Client: The target is an acetyltransferase (GNAT) family protein from Sanguibacter.

Target sequence: MSIEFVLLSEHPEHADVCAAWSFGLWGSQSSSTLARAVAKFTPHEDTDADDASLETVVAVKHGRAIGMASLWPSDLPDRPDLSPWMAAMFVHEEHRDLGLATRLGREVEDLARARGVGTLYLVTEHAELLYLKSGWRVVDRVTTVLGPAALMTKTL

Starting minibinder: NEKKEEVKKEIKKLIKILKDNKSEDAKFLYRILKEVLKAIENGDDEKVIKRFVRVAYSYLPYFPPEAPEFSIVFGEYLE

Backbone model:
């Protein structure tokens, strides 16, 4: 069975697992709640969240979500001047080291290009090398609630 | 409300069973259930709680035979 990439907007059955991954991985963020996580991955007409995901790509195998990556209008609170962001990158452990994160990233970059985006941003605590190999560049060193991180950009 | 208390009890039991399970699905289910338990104890919005319970419910078939009793309680709560 091959891995399929689907858009959450067309496959909303995966919204709850995306919210669960996001909250579970980043749940110590000061403003984060289950309700916020649900709102982030719910169609914007059904939520009050201004920062809801513009689109999320979900990797699916055997009918199960195994990874995601998102295009967000905002991420770092201290950098409201930067938009949009690749965010909420998650790959299930069984599928790590198989290039899935790179493939999800390309899907998000393509979605950004289709929206007319010329520059995309991300922040990462642990995956800097992965993104460097994918053509991203470090433009600052910052601290998030999870620790030291690289602020990275890519010209699309 | 009474189904909410039943699901809370089953969540606590399942958390204990999953605590030492090494599979990624068990670790994920464990994490989700701990967050659901916190949300129930905090009196969070039940509509939101049910969405996360539904995620956990979808993972129960991938565990050994003990799952049938948990599935019944979760299923009834979600109805």
């Amino acid at each position: 069975m091959s891995i399929e990439f689907v858009l959450l907007s067309e496959h909303p059955e995966h919204a709850d697992v995306c919210a669960a991954w996001s909250f579970g991985l980043w749940g110590s963020q000061s403003s984060s709640t289950l309700a916020r996580a649900v709102a982030k991955f719910t169609p914007h007409e059904d939520t009050d969240a201004d920062d809801a995901s513009l689109e999320t790509v979900v990797a699916v195998k055997h009918g199960r979500a195994i990874g995601m990556a998102s295009l967000w209008p905002s991420d770092l609170p201290d950098r409201p001047d930067l938009s949009p962001w690749m965010a909420a990158m998650f790959v299930h452990e069984e599928h790590r080291d198989l290039g899935l994160a790179t493939r999800l990233g390309r899907e998000v970059e393509d979605l950004a290009r289709a929206r007319g985006v010329g520059t995309l941003y991300l922040v990462t605590e642990h995956a800097e090398l992965l993104y460097l190999k994918s053509g991203w560049r470090v433009v600052d060193r910052v601290t998030t609630v999870l620790g030291p991180a690289a602020l990275m950009t890519k010209t699309l | 409300n009474e189904k909410k208390e039943e699901v809370k009890k089953e969540i606590k039991k399942l958390i204990k069973i999953l605590k030492d399970n090494k599979s990624e699905d068990a670790k994920f289910l464990y994490r989700i259930l701990k967050e659901v338990l916190k949300a129930i104890e905090n009196g969070d919005d039940e509509k939101v709680i049910k969405r996360f319970v539904r995620v956990a419910y979808s993972y129960l078939p991938y565990f050994p035979p003990e799952a049938p009793e948990f599935s019944i309680v979760f299923g009834e709560y979600l109805e």

Consultant: All structures and outcomes here come from computational prediction, not from measurement.

Client: The first mutant changes the binder's phenylalanine 52 to tryptophan. In the starting design, our reference, Phe52 packs against the target's Ala19, Ala20, Leu34 and Val38. How does it fare?

Consultant: It is a poorer predicted binder, with no reliable placement on the target. The larger indole may not fit among those small and aliphatic side chains.

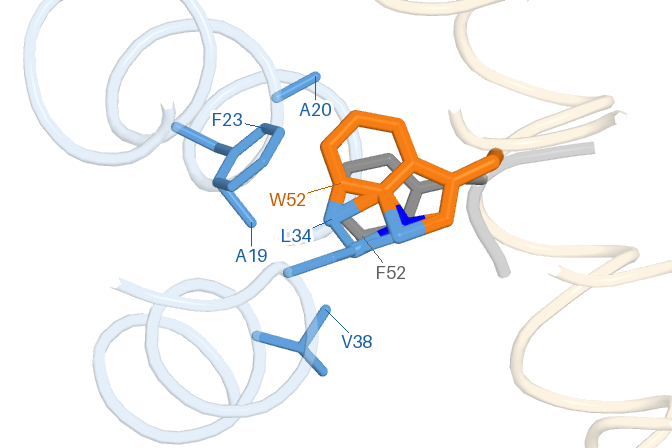
Phenylalanine 52 to tryptophan, with the old side chain in gray, the new one in orange, and target residues Ala19, Ala20, Phe23, Leu34 and Val38 in blue. Here and below, any dashes link polar atoms that lie close in one sampled model; the text follows the consensus of the predictions, so the two can differ.

Client: What about proline 61 to glycine? Pro61, in the binder's third helix, makes no consistent contact with the target.

Consultant: That is expected to be a much stronger binder, and it becomes the reference. Gly61 only grazes the target's Arg64, but the binder shifts position. Its Glu24 gains a salt bridge to target Arg96, and its Phe28 meets target Gly24 and Leu25, while its Val48 leaves target Leu34 and Ala35. Removing the rigid proline probably lets the backbone settle differently.

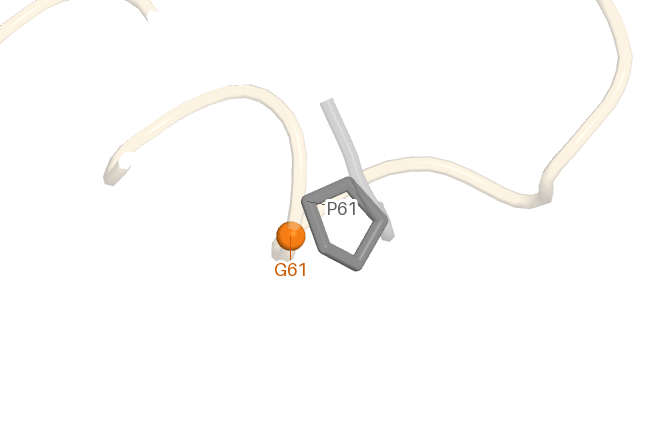
Proline 61 to glycine, with no target residue near enough to be drawn.

Client: Next come isoleucine 32 to serine and valine 55 to arginine, together. Both old residues rest on the target's Ala20, and Val55 also touches its Asp16.

Consultant: The pair is computed to be highly unfavorable, and the binding position becomes uncertain. Putting polar groups in place of two hydrophobic ones likely spoils the packing around Ala20, though the blame cannot be divided.

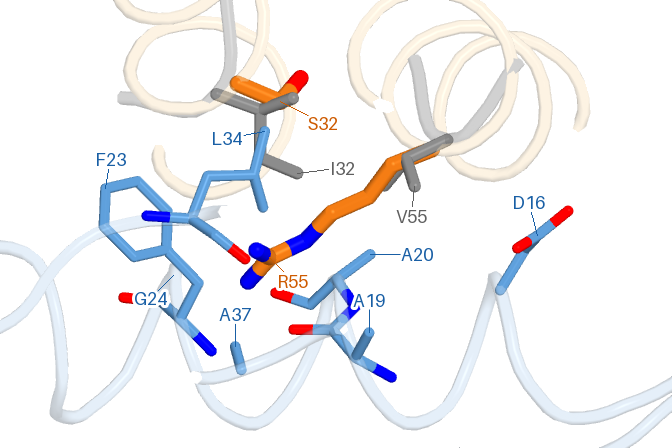
Isoleucine 32 to serine and valine 55 to arginine, near target Asp16, Ala20, Phe23 and Leu34.

Client: Binder Arg51 forms a salt bridge with the target's Asp16, packs on its Val38 and hydrogen bonds to its Thr42. What does arginine 51 to leucine do?

Consultant: It is predicted to be very harmful, leaving no dependable model of the complex. Leucine can make neither polar contact, which may contribute in this reference.

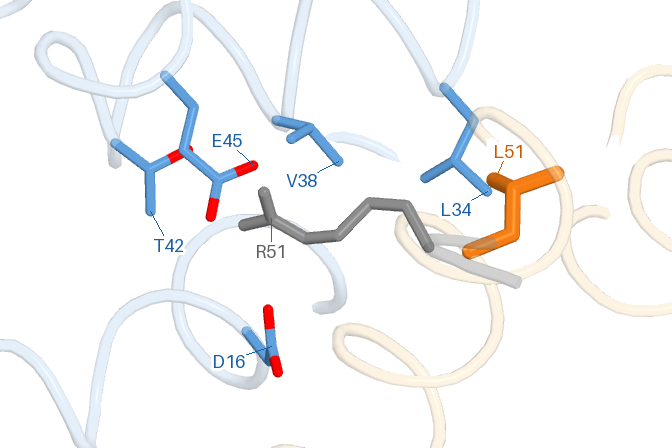
Arginine 51 to leucine, beside target Asp16, Val38 and Thr42.

Client: And glutamate 35 to isoleucine? Glu35, in the binder's second helix, lies against the target's Phe23 and Leu34.

Consultant: This mutant is a far poorer predicted binder and finds no convincing position. Hydrophobic neighbors might seem to invite isoleucine, but glutamate can perhaps lay its flexible stem on them with its charge in water, which a short, branched residue cannot copy.

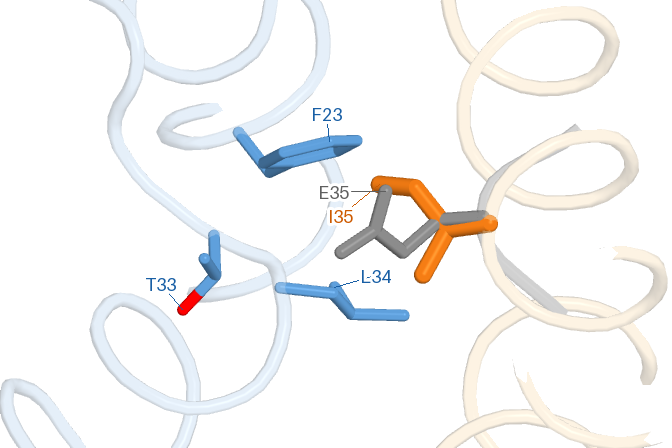
Glutamate 35 to isoleucine, beside target Phe23, Thr33 and Leu34.

Client: How about arginine 51 to lysine, at the residue that contacts target Asp16, Val38 and Thr42?

Consultant: A much weaker binder is expected. Lys51 keeps the Asp16 salt bridge and the Val38 packing, but not the bond to Thr42. The binder also moves, so that its Asp25 loses packing on target His92 and approaches the like charges of Glu93 and Glu94. Positive charge alone seems insufficient to hold the arrangement.

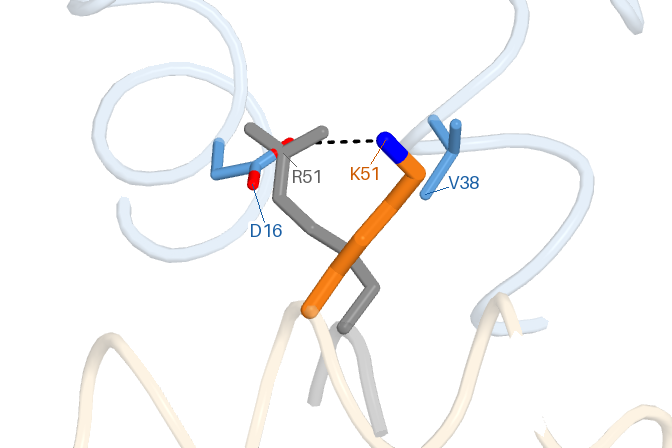
Arginine 51 to lysine, with target Asp16 and Val38.

Client: The binder's Asp25 packs against and hydrogen bonds to the target's His92. What happens with aspartate 25 to serine?

Consultant: The mutation is computed to be strongly unfavorable. Ser25 loses His92 and only brushes target Glu93. Aspartate's carboxylate probably has the reach and geometry to accept a hydrogen bond from that histidine.

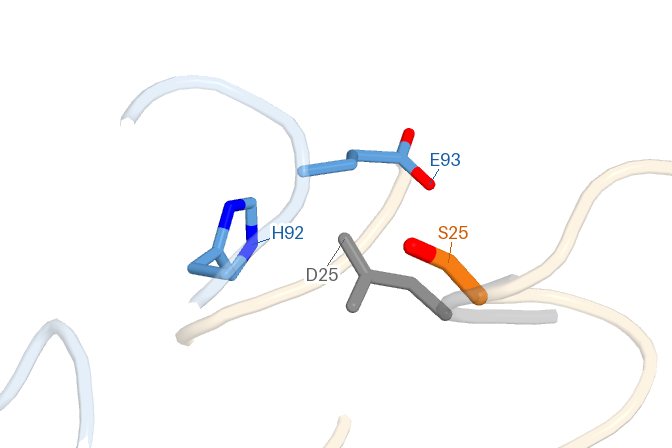
Aspartate 25 to serine, near target His92 and Glu93.

Client: Now tyrosine 59 to glutamine. Binder Tyr59 packs on the target's Ala20 and Trp21, and hydrogen bonds to that tryptophan.

Consultant: This one is a better predicted binder and takes over as the reference. Gln59 keeps only the Ala20 contact, while binder Ser58 now reaches target Val17. A slimmer side chain may let the helix sit more comfortably, though the contacts do not fully explain the gain.

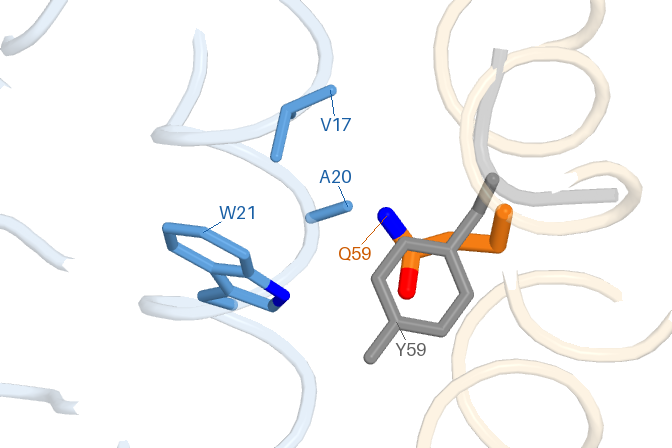
Tyrosine 59 to glutamine, with target Val17, Ala20 and Trp21.

Client: Binder Glu35 still rests on target Phe23 and Leu34. What of glutamate 35 to asparagine?

Consultant: That is predicted to be very harmful, and the binder's placement is again unreliable. Asparagine is polar but shorter and uncharged, so glutamate's length, its charge or both may matter.

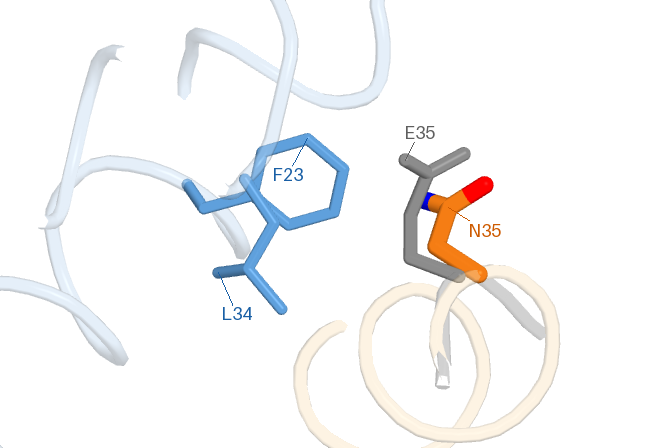
Glutamate 35 to asparagine, next to target Phe23 and Leu34.

Client: And arginine 51 to isoleucine, where the arginine still contacts target Asp16, Val38 and Thr42?

Consultant: The mutant is expected to be a far weaker binder, with no trustworthy bound structure. As with leucine, a bulky hydrocarbon may be a poor neighbor for Asp16 and Thr42.

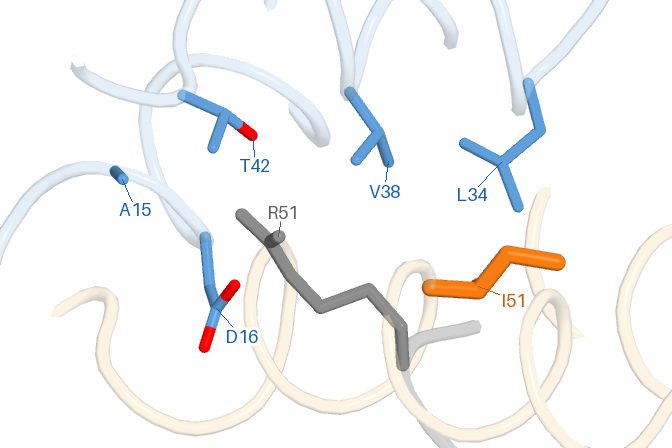
Arginine 51 to isoleucine, among target Asp16, Leu34, Val38 and Thr42.

Client: Binder Tyr62 packs on the target's Val17, Trp21, Arg64 and His92, and hydrogen bonds to the backbone of its Ala65. How does tyrosine 62 to glutamine do?

Consultant: It is computed to be unfavorable. Gln62 makes only glancing contact with Arg64 and His92. The site apparently needs a broad ring to fill it, with a hydroxyl at the tip to reach the backbone.

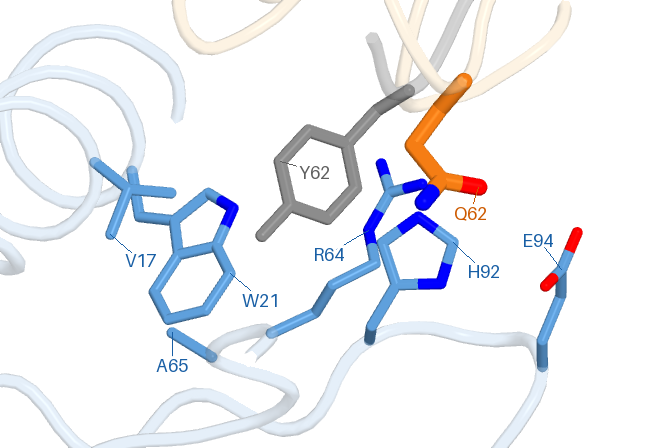
Tyrosine 62 to glutamine, with target Val17, Trp21, Arg64, Ala65 and His92.

Client: Take arginine 51 to methionine together with phenylalanine 52 to leucine. Arg51 has its same three partners, and Phe52 now sits on target Leu34 and Ala35.

Consultant: Together they give a much poorer predicted binder. Leu52 keeps both of phenylalanine's contacts, while Met51 packs on target Ala35 and Val38 but loses Asp16 and Thr42. Binder Ile32 gains target Leu34, and binder Ser58 loses Val17. Methionine is the likelier cause, but neither mutation is isolated.

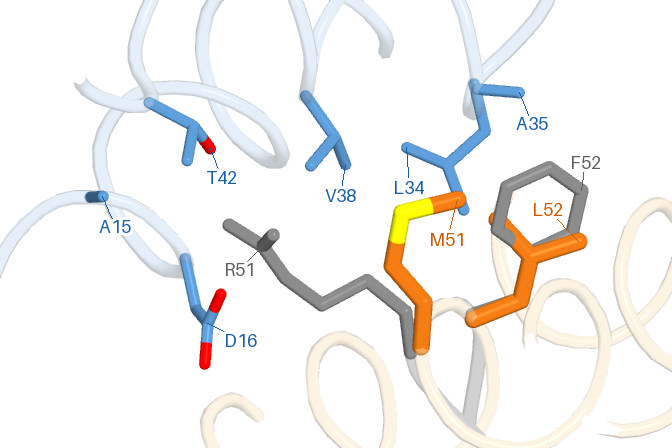
Arginine 51 to methionine and phenylalanine 52 to leucine, near target Asp16, Leu34, Ala35, Val38 and Thr42.

Client: What does glutamate 35 to histidine do, at the residue lying on target Phe23 and Leu34?

Consultant: Binding is expected to be much weaker, and no clear position emerges. A rigid ring also fails to replace glutamate, which suggests a need for a slender, flexible, acidic side chain. The packing contacts alone do not explain such selectivity.

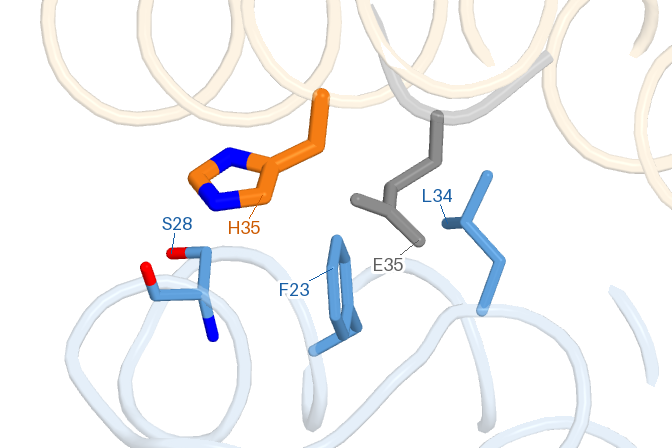
Glutamate 35 to histidine, near target Phe23, Ser28 and Leu34.

Client: Consider glutamate 24 to lysine with aspartate 25 to glutamate. Binder Glu24 packs on target Phe90 and pairs with Arg96, despite the nearby negative Glu93. Binder Asp25 bonds to target His92.

Consultant: The combination is predicted to be harmful. Lys24 puts a positive charge beside Arg96, and Glu25 gives up His92 to sit near Glu93. Two attractions appear to turn into repulsions, and either could be responsible.

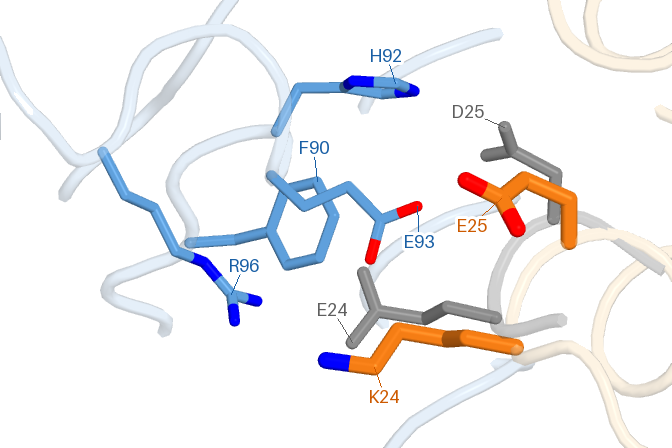
Glutamate 24 to lysine and aspartate 25 to glutamate, with target Phe90, His92, Glu93 and Arg96.

Client: How about phenylalanine 28 to isoleucine with phenylalanine 52 to leucine? Binder Phe28 touches target Trp21, Gly24, Leu25 and Phe90, and Phe52 touches target Leu34 and Ala35.

Consultant: This is expected to be a stronger binder, and both mutations enter the reference. Ile28 keeps Gly24 and Leu25, and Leu52 keeps Leu34. The binder's Glu24 gains target Leu25, its Ile32 gains target Leu34, and its Glu35 hydrogen bonds to the Leu34 backbone. Some packing by binder Arg54 and Ser58 on target Asp16 and Val17 is lost. Smaller side chains may let the second helix come closer, but neither mutation can be credited alone.

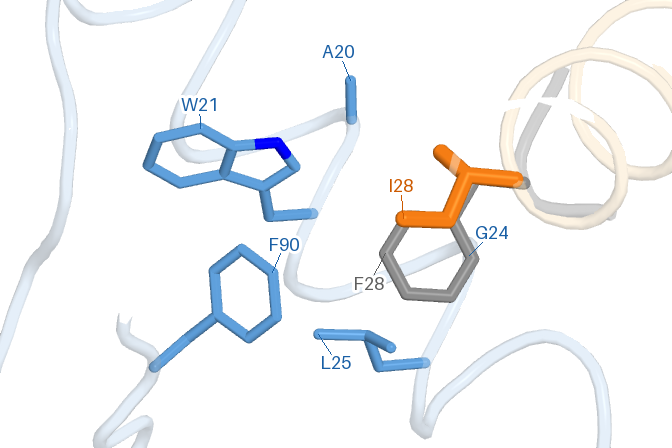
Phenylalanine 28 to isoleucine, among target Trp21, Gly24, Leu25 and Phe90.

Client: Now arginine 51 to threonine. The arginine continues to contact target Asp16, Val38 and Thr42.

Consultant: It is predicted to be harmless, with about the same result as the reference, which keeps its arginine. Thr51 packs only on Val38, while binder Leu52 picks up target Ala35 and binder Arg54 packs on Asp16. So the salt bridge from position 51 is dispensable here. Neighbors may compensate around a small polar residue, or this reference may simply be more tolerant than the earlier ones.

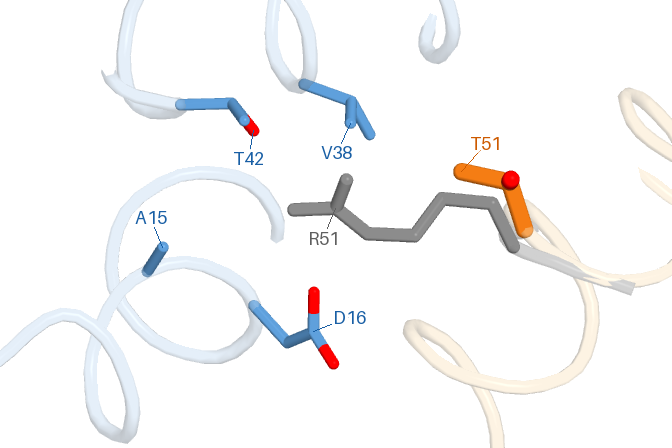
Arginine 51 to threonine, with target Asp16, Val38 and Thr42.

Client: What about glutamate 24 to aspartate with tyrosine 62 to methionine? Binder Glu24 packs on target Leu25 and Phe90 and pairs with Arg96. Tyr62 sits among target Val17, Trp21, Arg64 and His92, bonded to the Ala65 backbone.

Consultant: That pair is computed to be highly unfavorable. Asp24 keeps the salt bridge and adds a backbone hydrogen bond with target Glu93, but loses its packing. Met62 only skims tyrosine's partners, and binder Glu35 loses its bond to target Leu34. The earlier glutamine mutant makes losing the tyrosine a plausible cause, though aspartate may contribute.

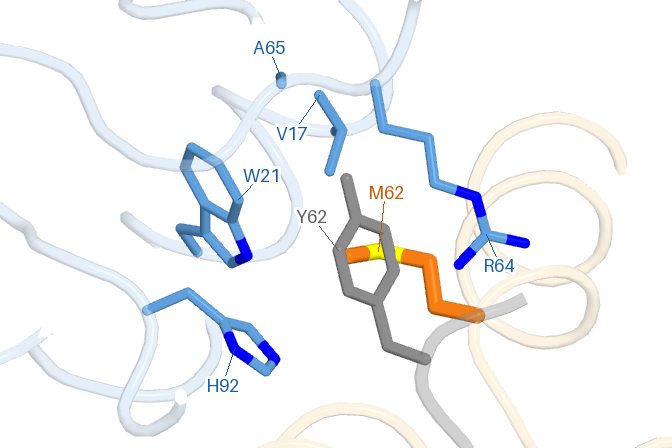
Tyrosine 62 to methionine, with target Val17, Trp21, Arg64, Ala65 and His92.

Client: And valine 36 to tyrosine? Binder Val36 makes only light contact with the target's Leu34.

Consultant: The result is a far poorer predicted binder. Tyr36 finds no stable partner on the target, and the binder shifts. Its Glu24 loses target Leu25 and Phe90, and its Ile32 loses Leu34. New contacts with target Trp21, Gln29 and Val38 apparently do not compensate. The large ring may disturb how the binder's own helices pack.

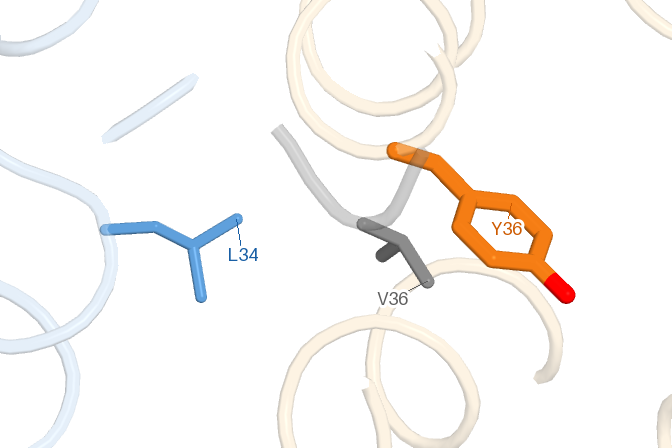
Valine 36 to tyrosine, near target Leu34.

Client: Which design comes out best overall?

Consultant: The one carrying proline 61 to glycine, tyrosine 59 to glutamine, phenylalanine 28 to isoleucine and phenylalanine 52 to leucine. It is a much better predicted binder than the start, and its interface is modelled with confidence.

Its sequence is: NEKKEEVKKEIKKLIKILKDNKSEDAKILYRILKEVLKAIENGDDEKVIKRLVRVAYSQLGYFPPEAPEFSIVFGEYLE

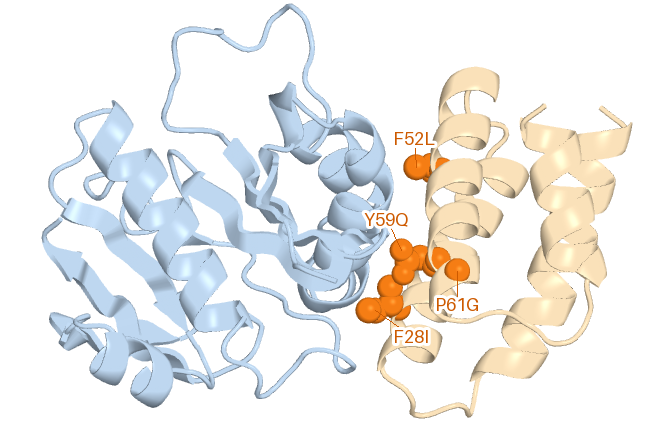
The final complex, with the target in pale blue, the binder in pale orange and the side chains that differ from the start as orange spheres.

Client: So what does this target want from a binder?

Consultant: The predictions favor two helices presenting modestly sized side chains. Binder Ile28, Ile32, Leu52 and Val55 form a hydrophobic center over target Ala20, Gly24, Leu25 and Leu34. Glutamine is preferred to tyrosine at 59, and glycine to proline at 61. The large ring worth keeping is Tyr62, which packs among target Val17, Trp21, Arg64 and His92 and bonds to the Ala65 backbone.

Around that center, they favor particular polar residues: binder Glu24 for target Arg96, Asp25 for target His92, and Glu35 along target Phe23 and Leu34. Binder Arg51 and Arg54 pair with target Asp16, although threonine also serves at 51 in the final design.

They argue against extra bulk at 36 or 52, lysine or large hydrophobic residues at 51, and replacing Asp25, Glu35 or Tyr62. On the evidence of paired mutations only, also avoid a positive charge at 24 and polar residues at 32 and 55.